# Designing a minibinder for a CBM2 domain-containing protein

Our target is a CBM2 domain-containing protein from Micromonosporaceae.

Target sequence: MGAWSVDTPDVRGTYRVVQSFRDGFIGEILIKNTAGSDRAWTVRLDFPAGVGELRNQWLEGQPQPVFTQVDGEFVWRSTVDVRPGSTVSLRFQFGRVNAAPVPSVCTVNDAPCAFP

Starting binder: MLSKRELAREYARALRRGERDEELLEQLKNYPGVSAVFVDEDYGIQLVVNEDGIYRLFDAFELDD

Computed backbone of the complex, before any changes:
């Protein structure tokens, strides 16, 4: 087993579609802190062409993160750290899609999201 | 004045009758604290509600005030 860095992410994201509607969908990135201390997080999300426009976004049951768009990429930064072992649910609503709602970019603290 | 739950239920009832009550939808969208309104495939109404900066998704069928 050669030498390897300790780069296993302490903060992990899992992407899924929560609910589909006739004119859009709600997606979720479930953000889990597996570290032994509080962690801030940054989410980057983008989709291929054909996914509709972002209509709403929120952190379910939590204080809201800071949301920005950088070169078309959606970016959220936490305002409250996630406690050890805890999970938060970042949700977003997109309009009608002409493509599968699968991200082309999905990261939490630069680690790729898992897909179920 | 109807509560957000009552407005959501009235809108759902109208949809089940085949009616698009745009005034009720606008009242829901503009109801204090409501940030989004979703209609599911069974004409259920879901709301995203902001209470003191905390956002939650609520299913109007399951709200019991």
């Amino acid at each position: 087993m050669g030498a390897w860095s300790v780069d296993t992410p302490d903060v992990r994201g899992t992407y899924r579609v929560v609910q589909s509607f006739r004119d859009g969908f709600i997606g979720e990135i479930l953000i889990k802190n597996t570290a032994g201390s509080d962690r801030a997080w940054t989410v980057r999300l983008d989709f291929p062409a054909g996914v509709g426009e972002l209509r709403n976004q929120w952190l379910e049951g939590q204080p809201q993160p800071v949301f920005t768009q950088v070169d078309g990429e959606f970016v959220w930064r936490s305002t409250v750290d996630v406690r050890p072992g805890s999970t938060v649910s970042l949700r977003f609503q997109f309009g009608r899609v002409n493509a599968a709602p699968v991200p082309s970019v999905c990261t939490v603290n630069d680690a790729p999201c898992a897909f179920p | 004045m109807l509560s957000k739950r009552e407005l959501a239920r009235e809108y759902a009832r109208a949809l089940r009758r085949g009616e698009r009550d745009e005034e009720l939808l606008e009242q829901l969208k503009n109801y204090p604290g409501v940030s989004a309104v979703f209609v599911d495939e069974d004409y259920g109404i879901q709301l995203v509600v902001n209470e003191d900066g905390i956002y939650r998704l609520f299913d109007a069928f399951e709200l019991d005030d």

Every structure and binding effect we discuss is a model prediction, so experiments might tell a different story.

## 1. G53N and Y55T

G53N with Y55T on the target: a probable impairment. In the parent, our best design so far, the binder's Y55 sits on its third strand, rests against target W58 and Q64, and hydrogen-bonds backbone to backbone with target G61. Binder G53, in the preceding loop, only grazes target Q62, P63 and Q64.

The variant cannot be placed reliably, so we have no new contacts to read. Threonine may cover too little of W58, though losing glycine's flexibility could also matter.

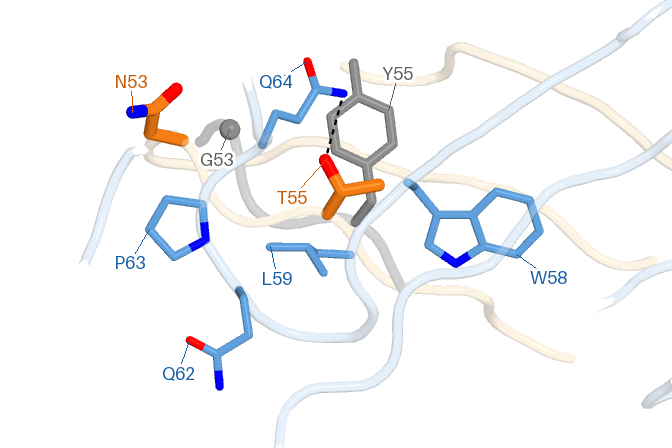
Y55T and G53N near target W58, Q62, P63 and Q64, with old side chains gray, new ones orange and target residues blue. In every panel, a dashed line is a polar contact in that particular model; some don't hold up in repeat predictions, and the text doesn't count them.

## 2. Y43I and R56H

In the Y43I/R56H variant, the interaction with the target is predicted to weaken. Binder Y43, on the second strand, hardly reaches target R22, while binder R56, on the third, lies against target G61. The new binding geometry is uncertain. Histidine may fit against that glycine less well than arginine's long, flexible chain.

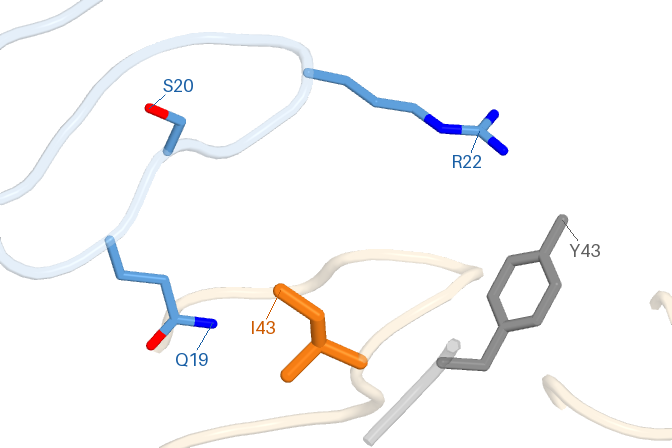
Y43I laid onto the parent's pose, beside target Q19, S20 and R22.

## 3. F38N, Y43F and Y55E

For F38N, Y43F and Y55E, predicted binding is lower. The parent presents two rings to target W58: Y55, and first-strand F38, which also touches target Q93. Both become polar side chains here, while binder position 43 loses only a hydroxyl. No dependable pose emerges, plausibly because the tryptophan loses so much nonpolar cover.

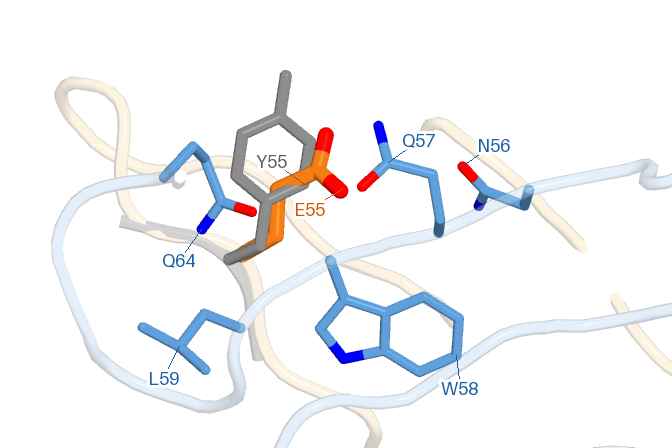
Y55E with target N56, W58, L59 and Q64.

## 4. D40S and Y55T

D40S with Y55T on the target: likely a setback. The binder's D40, on the first strand, only brushes target Q19 and F21, and the variant again has no trustworthy placement. Y55T has now appeared in two losing designs, which casts suspicion on removing the ring from W58, although we haven't seen that substitution alone.

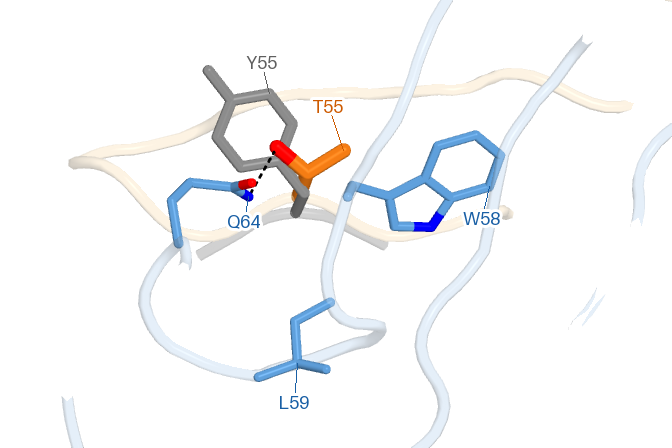
Y55T beside target W58, L59 and Q64.

## 5. Y43D, I54E and L57I

In the Y43D/I54E/L57I variant, the modelled interaction is weakened. On the parent's third strand, I54 lies along the target loop of G61, Q62 and P63. Binder L57 touches target W58 and makes a backbone hydrogen bond to target E60.

We get no reliable pose. Two new acids near a target loop that already carries E60 may be unwelcome, and isoleucine's branching close to the backbone could alter the fit at W58.

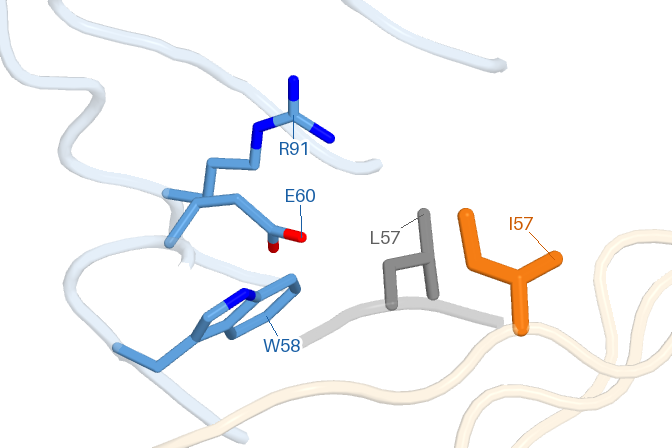
L57I superposed on the parent's pose, with target W58, E60 and R91.

## 6. F38H and V48A

For F38H and V48A, expected binding drops. Both binder positions touch target W58 in the parent, F38 from the first strand and V48 from the second. Histidine is more polar than phenylalanine, and alanine is smaller than valine. Thinner hydrophobic contact is a reasonable guess, though the variant's position is unresolved.

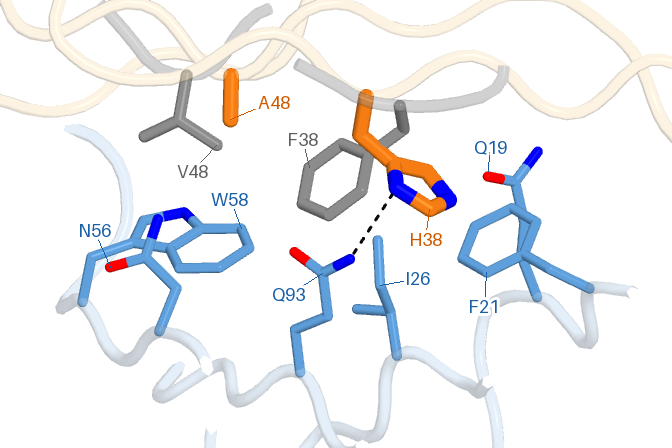
F38H and V48A among target F21, I26, W58 and Q93.

## 7. Q46R and R56S

Q46R with R56S on the target: a probable loss. The binder's Q46, on the second strand, hydrogen-bonds to target Q19. Arginine changes both reach and charge there, while serine shortens the side chain lying against target G61. Without a convincing pose, we can't tell which matters more.

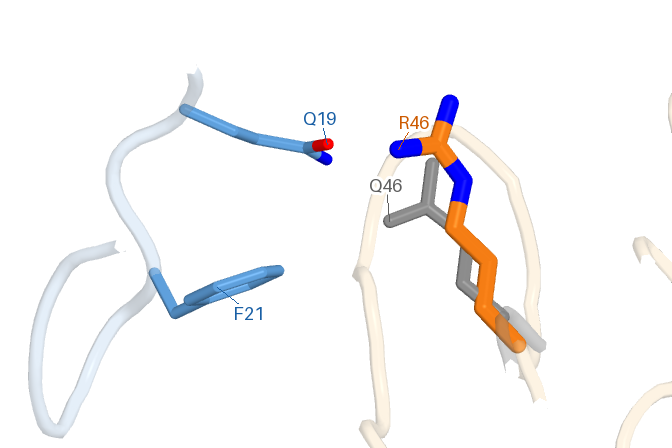
Q46R overlaid on the parent's pose, next to target Q19 and F21.

## 8. Y55P and R56A

In the Y55P/R56A variant, the predicted interaction is weaker. Both binder residues meet target G61 in the parent, Y55 through its backbone and R56 by close contact. Proline has no amide hydrogen to donate and suits strands poorly, and alanine offers little surface. The pose is uncertain, but we can infer that this strand's fit may suffer.

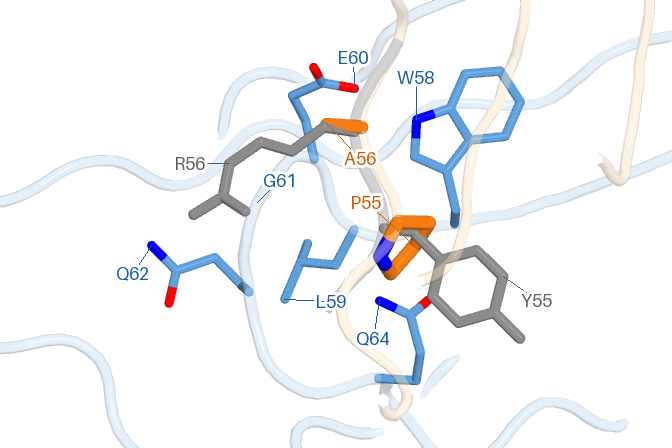
Y55P and R56A alongside target W58, E60, G61 and Q64.

## 9. A36H and R56N

For A36H and R56N, computed binding falls. Binder A36, on the first strand, makes only glancing contact with target N56, and we can't say where the histidine settles because the complex is poorly defined. Every replacement of binder R56 so far is shorter and belongs to a losing design, though always with a companion substitution.

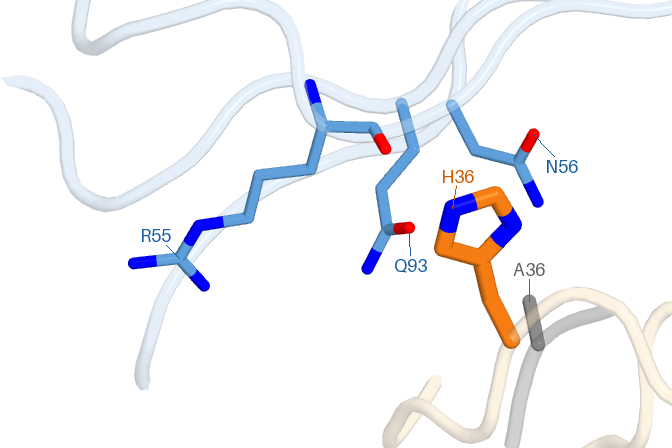
A36H placed on the parent's pose, near target R55, N56 and Q93.

## 10. Y43F, I54Y and L57I

Y43F, I54Y and L57I on the target: an expected impairment. These look mild, since they add no charge, yet no reliable pose results. Tyrosine may be too bulky where binder I54 meets target G61 through P63. L57I, beside target W58, also recurs from design 5 and remains a suspect.

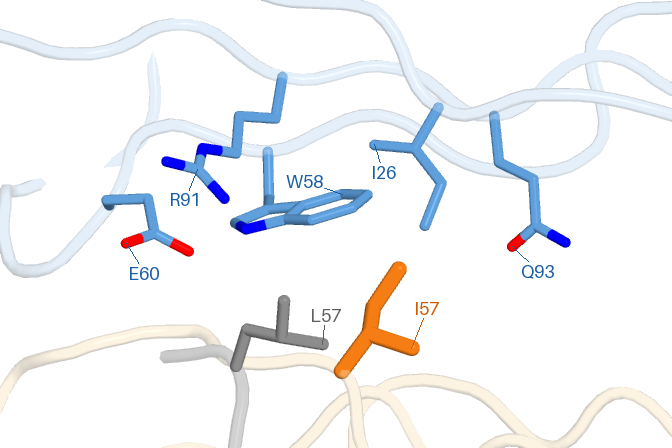
L57I with target I26, W58, E60 and R91.

## 11. I54F and Y55R

In the I54F/Y55R variant, the interaction is predicted to suffer. The binder gains a ring at the position facing the target's G61 loop and loses the one against W58 and Q64. Arginine can stack on tryptophan in principle, but with no credible placement we see no evidence of that here.

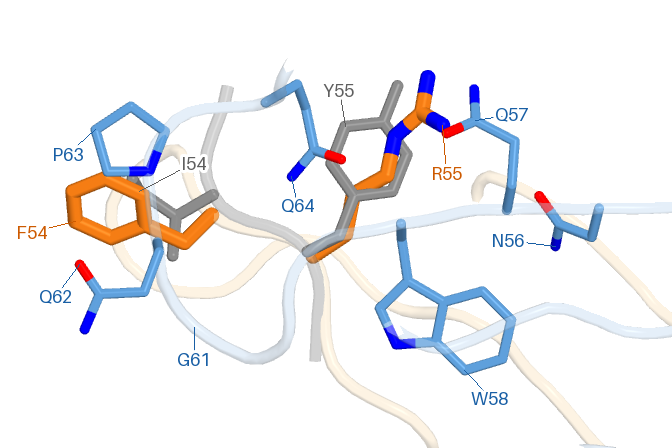
Y55R and I54F beside target W58, G61, P63 and Q64.

## 12. F38T, Q46F and L57M

For F38T, Q46F and L57M, predicted binding is much higher. Binder position 38 gives up W58, and its threonine now touches target F21 and hydrogen-bonds to target Q93. Binder F46 trades glutamine's hydrogen bond for close contact with target Q19 and F21. Binder M57 keeps leucine's contact with W58 and its backbone bond to E60.

Notice that two of the new side chains engage F21. That may explain the gain, although we can't credit any one substitution. We carry all three forward as the new parent.

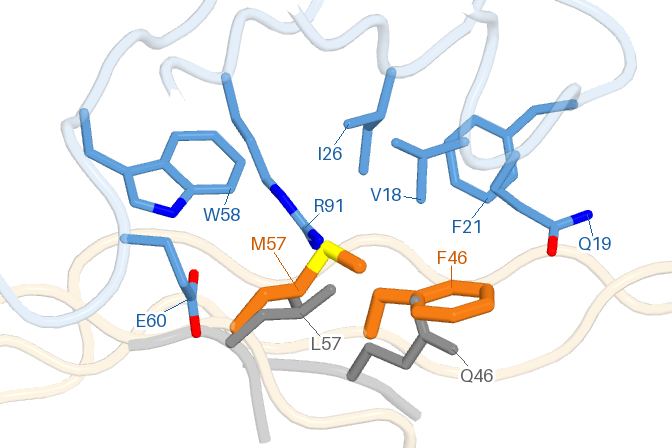
L57M and Q46F among target Q19, F21, W58 and E60.

## 13. I54E and Y55V

I54E with Y55V on the target: probably a severe impairment. Binder I54 and Y55 still contact the target's G61 loop and W58 in the new parent, and replacing them leaves no dependable pose. A charge against the loop and less surface against the tryptophan seem too costly, even with the recent gains.

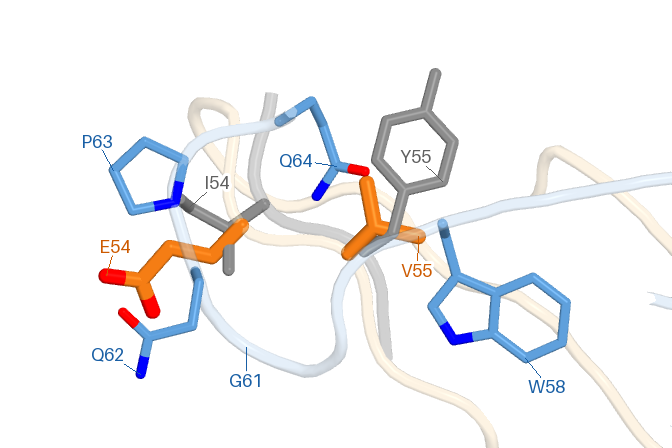
Y55V and I54E facing target W58, G61, P63 and Q64.

## 14. A36Y and M57Q

In the A36Y/M57Q variant, the predicted interaction is essentially preserved. Binder Y36 reaches target R55 and N56, where alanine scarcely made contact. Binder Q57 retains the W58 contact and the backbone bond to E60, and adds a hydrogen bond to target R91. Those extra contacts bring no clear benefit, perhaps because burying a polar group has its own cost. We keep the parent.

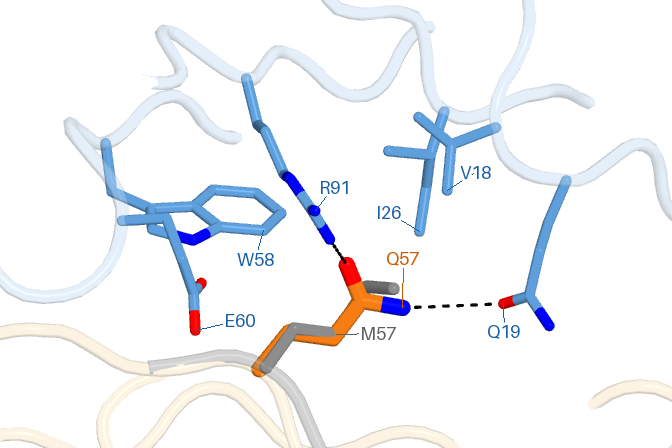
M57Q with target W58, E60 and R91.

## 15. D40L, Y43W and Y55A

For D40L, Y43W and Y55A, expected binding is far lower. In this parent, binder D40 touches target F21 and hydrogen-bonds to the backbone of target R22. Leucine loses both contacts and meets target Q93 instead. Binder Y43 rests on target S20 and F21, whereas tryptophan only skims F21.

Binder A55 keeps W58 and the backbone bond to G61 but loses Q64. Contacts thin out around both target aromatics, so the damage may be shared.

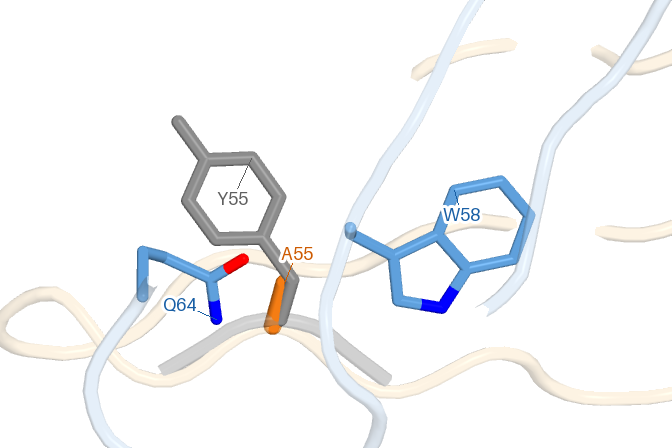
Y55A beside target W58 and Q64.

## 16. K4P and I45F

K4P with I45F on the target: a probable improvement. Neither binder position, 4 in the first helix or 45 on the second strand, holds a persistent target contact before or after. Elsewhere, binder S35 gains a hydrogen bond to target N56, binder D40 a salt bridge with target R22, and binder Y43 a backbone bond to target Q19.

The effect appears indirect, perhaps a shift in how the binder presents its strands. We carry both substitutions forward.

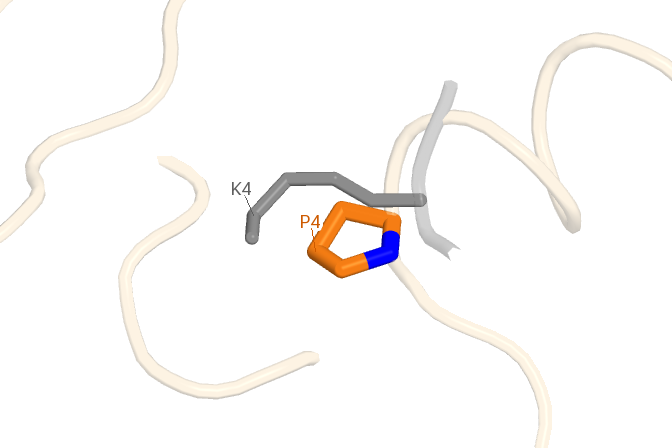
K4P, with no target residue close enough to be drawn.

## 17. G44E and F46A

In the G44E/F46A variant, the modelled interaction is strengthened. On the binder's second strand, G44 has no lasting contact, but glutamate hydrogen-bonds to target Q19 and lies against target F21. Binder A46 lets go of Q19 and still touches F21. The smaller side chain may make room for the glutamate.

The three bonds gained in design 16 disappear. In their place, binder E41 forms a salt bridge with target R22, binder D40 rests against R22, and binder F45 bonds to Q19 through its backbone. We keep both substitutions.

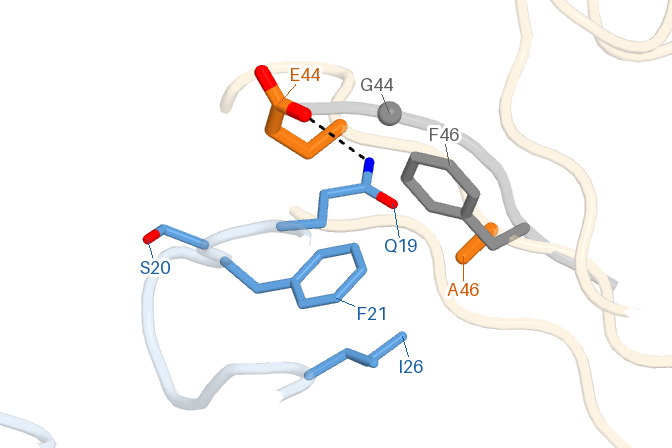
F46A and G44E beside target Q19, S20, F21 and I26.

## What this target wants

Design 17 is our best overall, with a confidently modelled interface and predicted binding far above the start. It carries K4P, F38T, G44E, I45F, Q46A and L57M.

Final binder: MLSPRELAREYARALRRGERDEELLEQLKNYPGVSAVTVDEDYEFALVVNEDGIYRMFDAFELDD

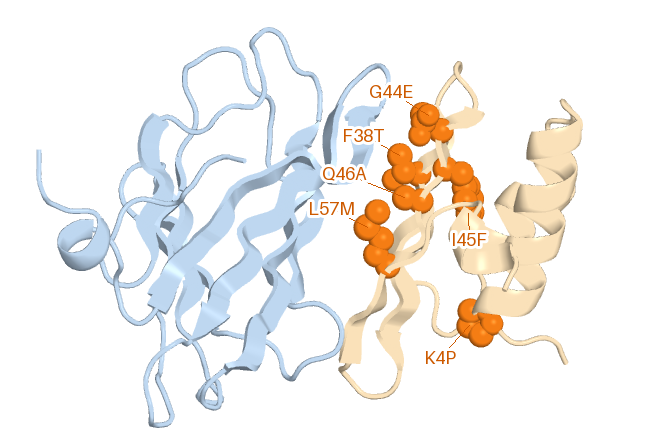
The whole final complex, with the target pale blue, the binder pale orange and side chains that differ from the start as orange spheres.

The predictions favor a binder that covers two aromatic patches. Around target W58 and the neighbouring loop, keep the binder's hydrophobic V48 and I54, aromatic Y55 and long R56, with the backbone bonds to target G61 and E60. At binder position 57, methionine reaches target V18, Q19, I26 and W58 in the final complex, and unbranched glutamine also appears to be tolerated.

Around target F21, the predictions favor small side chains and acids. Binder T38 and A46 touch the ring, and T38 bonds to target Q93. Binder E44 and the backbone of F45 hold target Q19. Binder D40 bonds to the backbone of target R22, while E41 and D42 pair with its charge.

They disfavor designs that replace binder Y55, shorten R56, put an acid or a ring at 54, or use isoleucine at 57. Since every substitution comes with others, treat these as recurring patterns whose individual effects remain untested.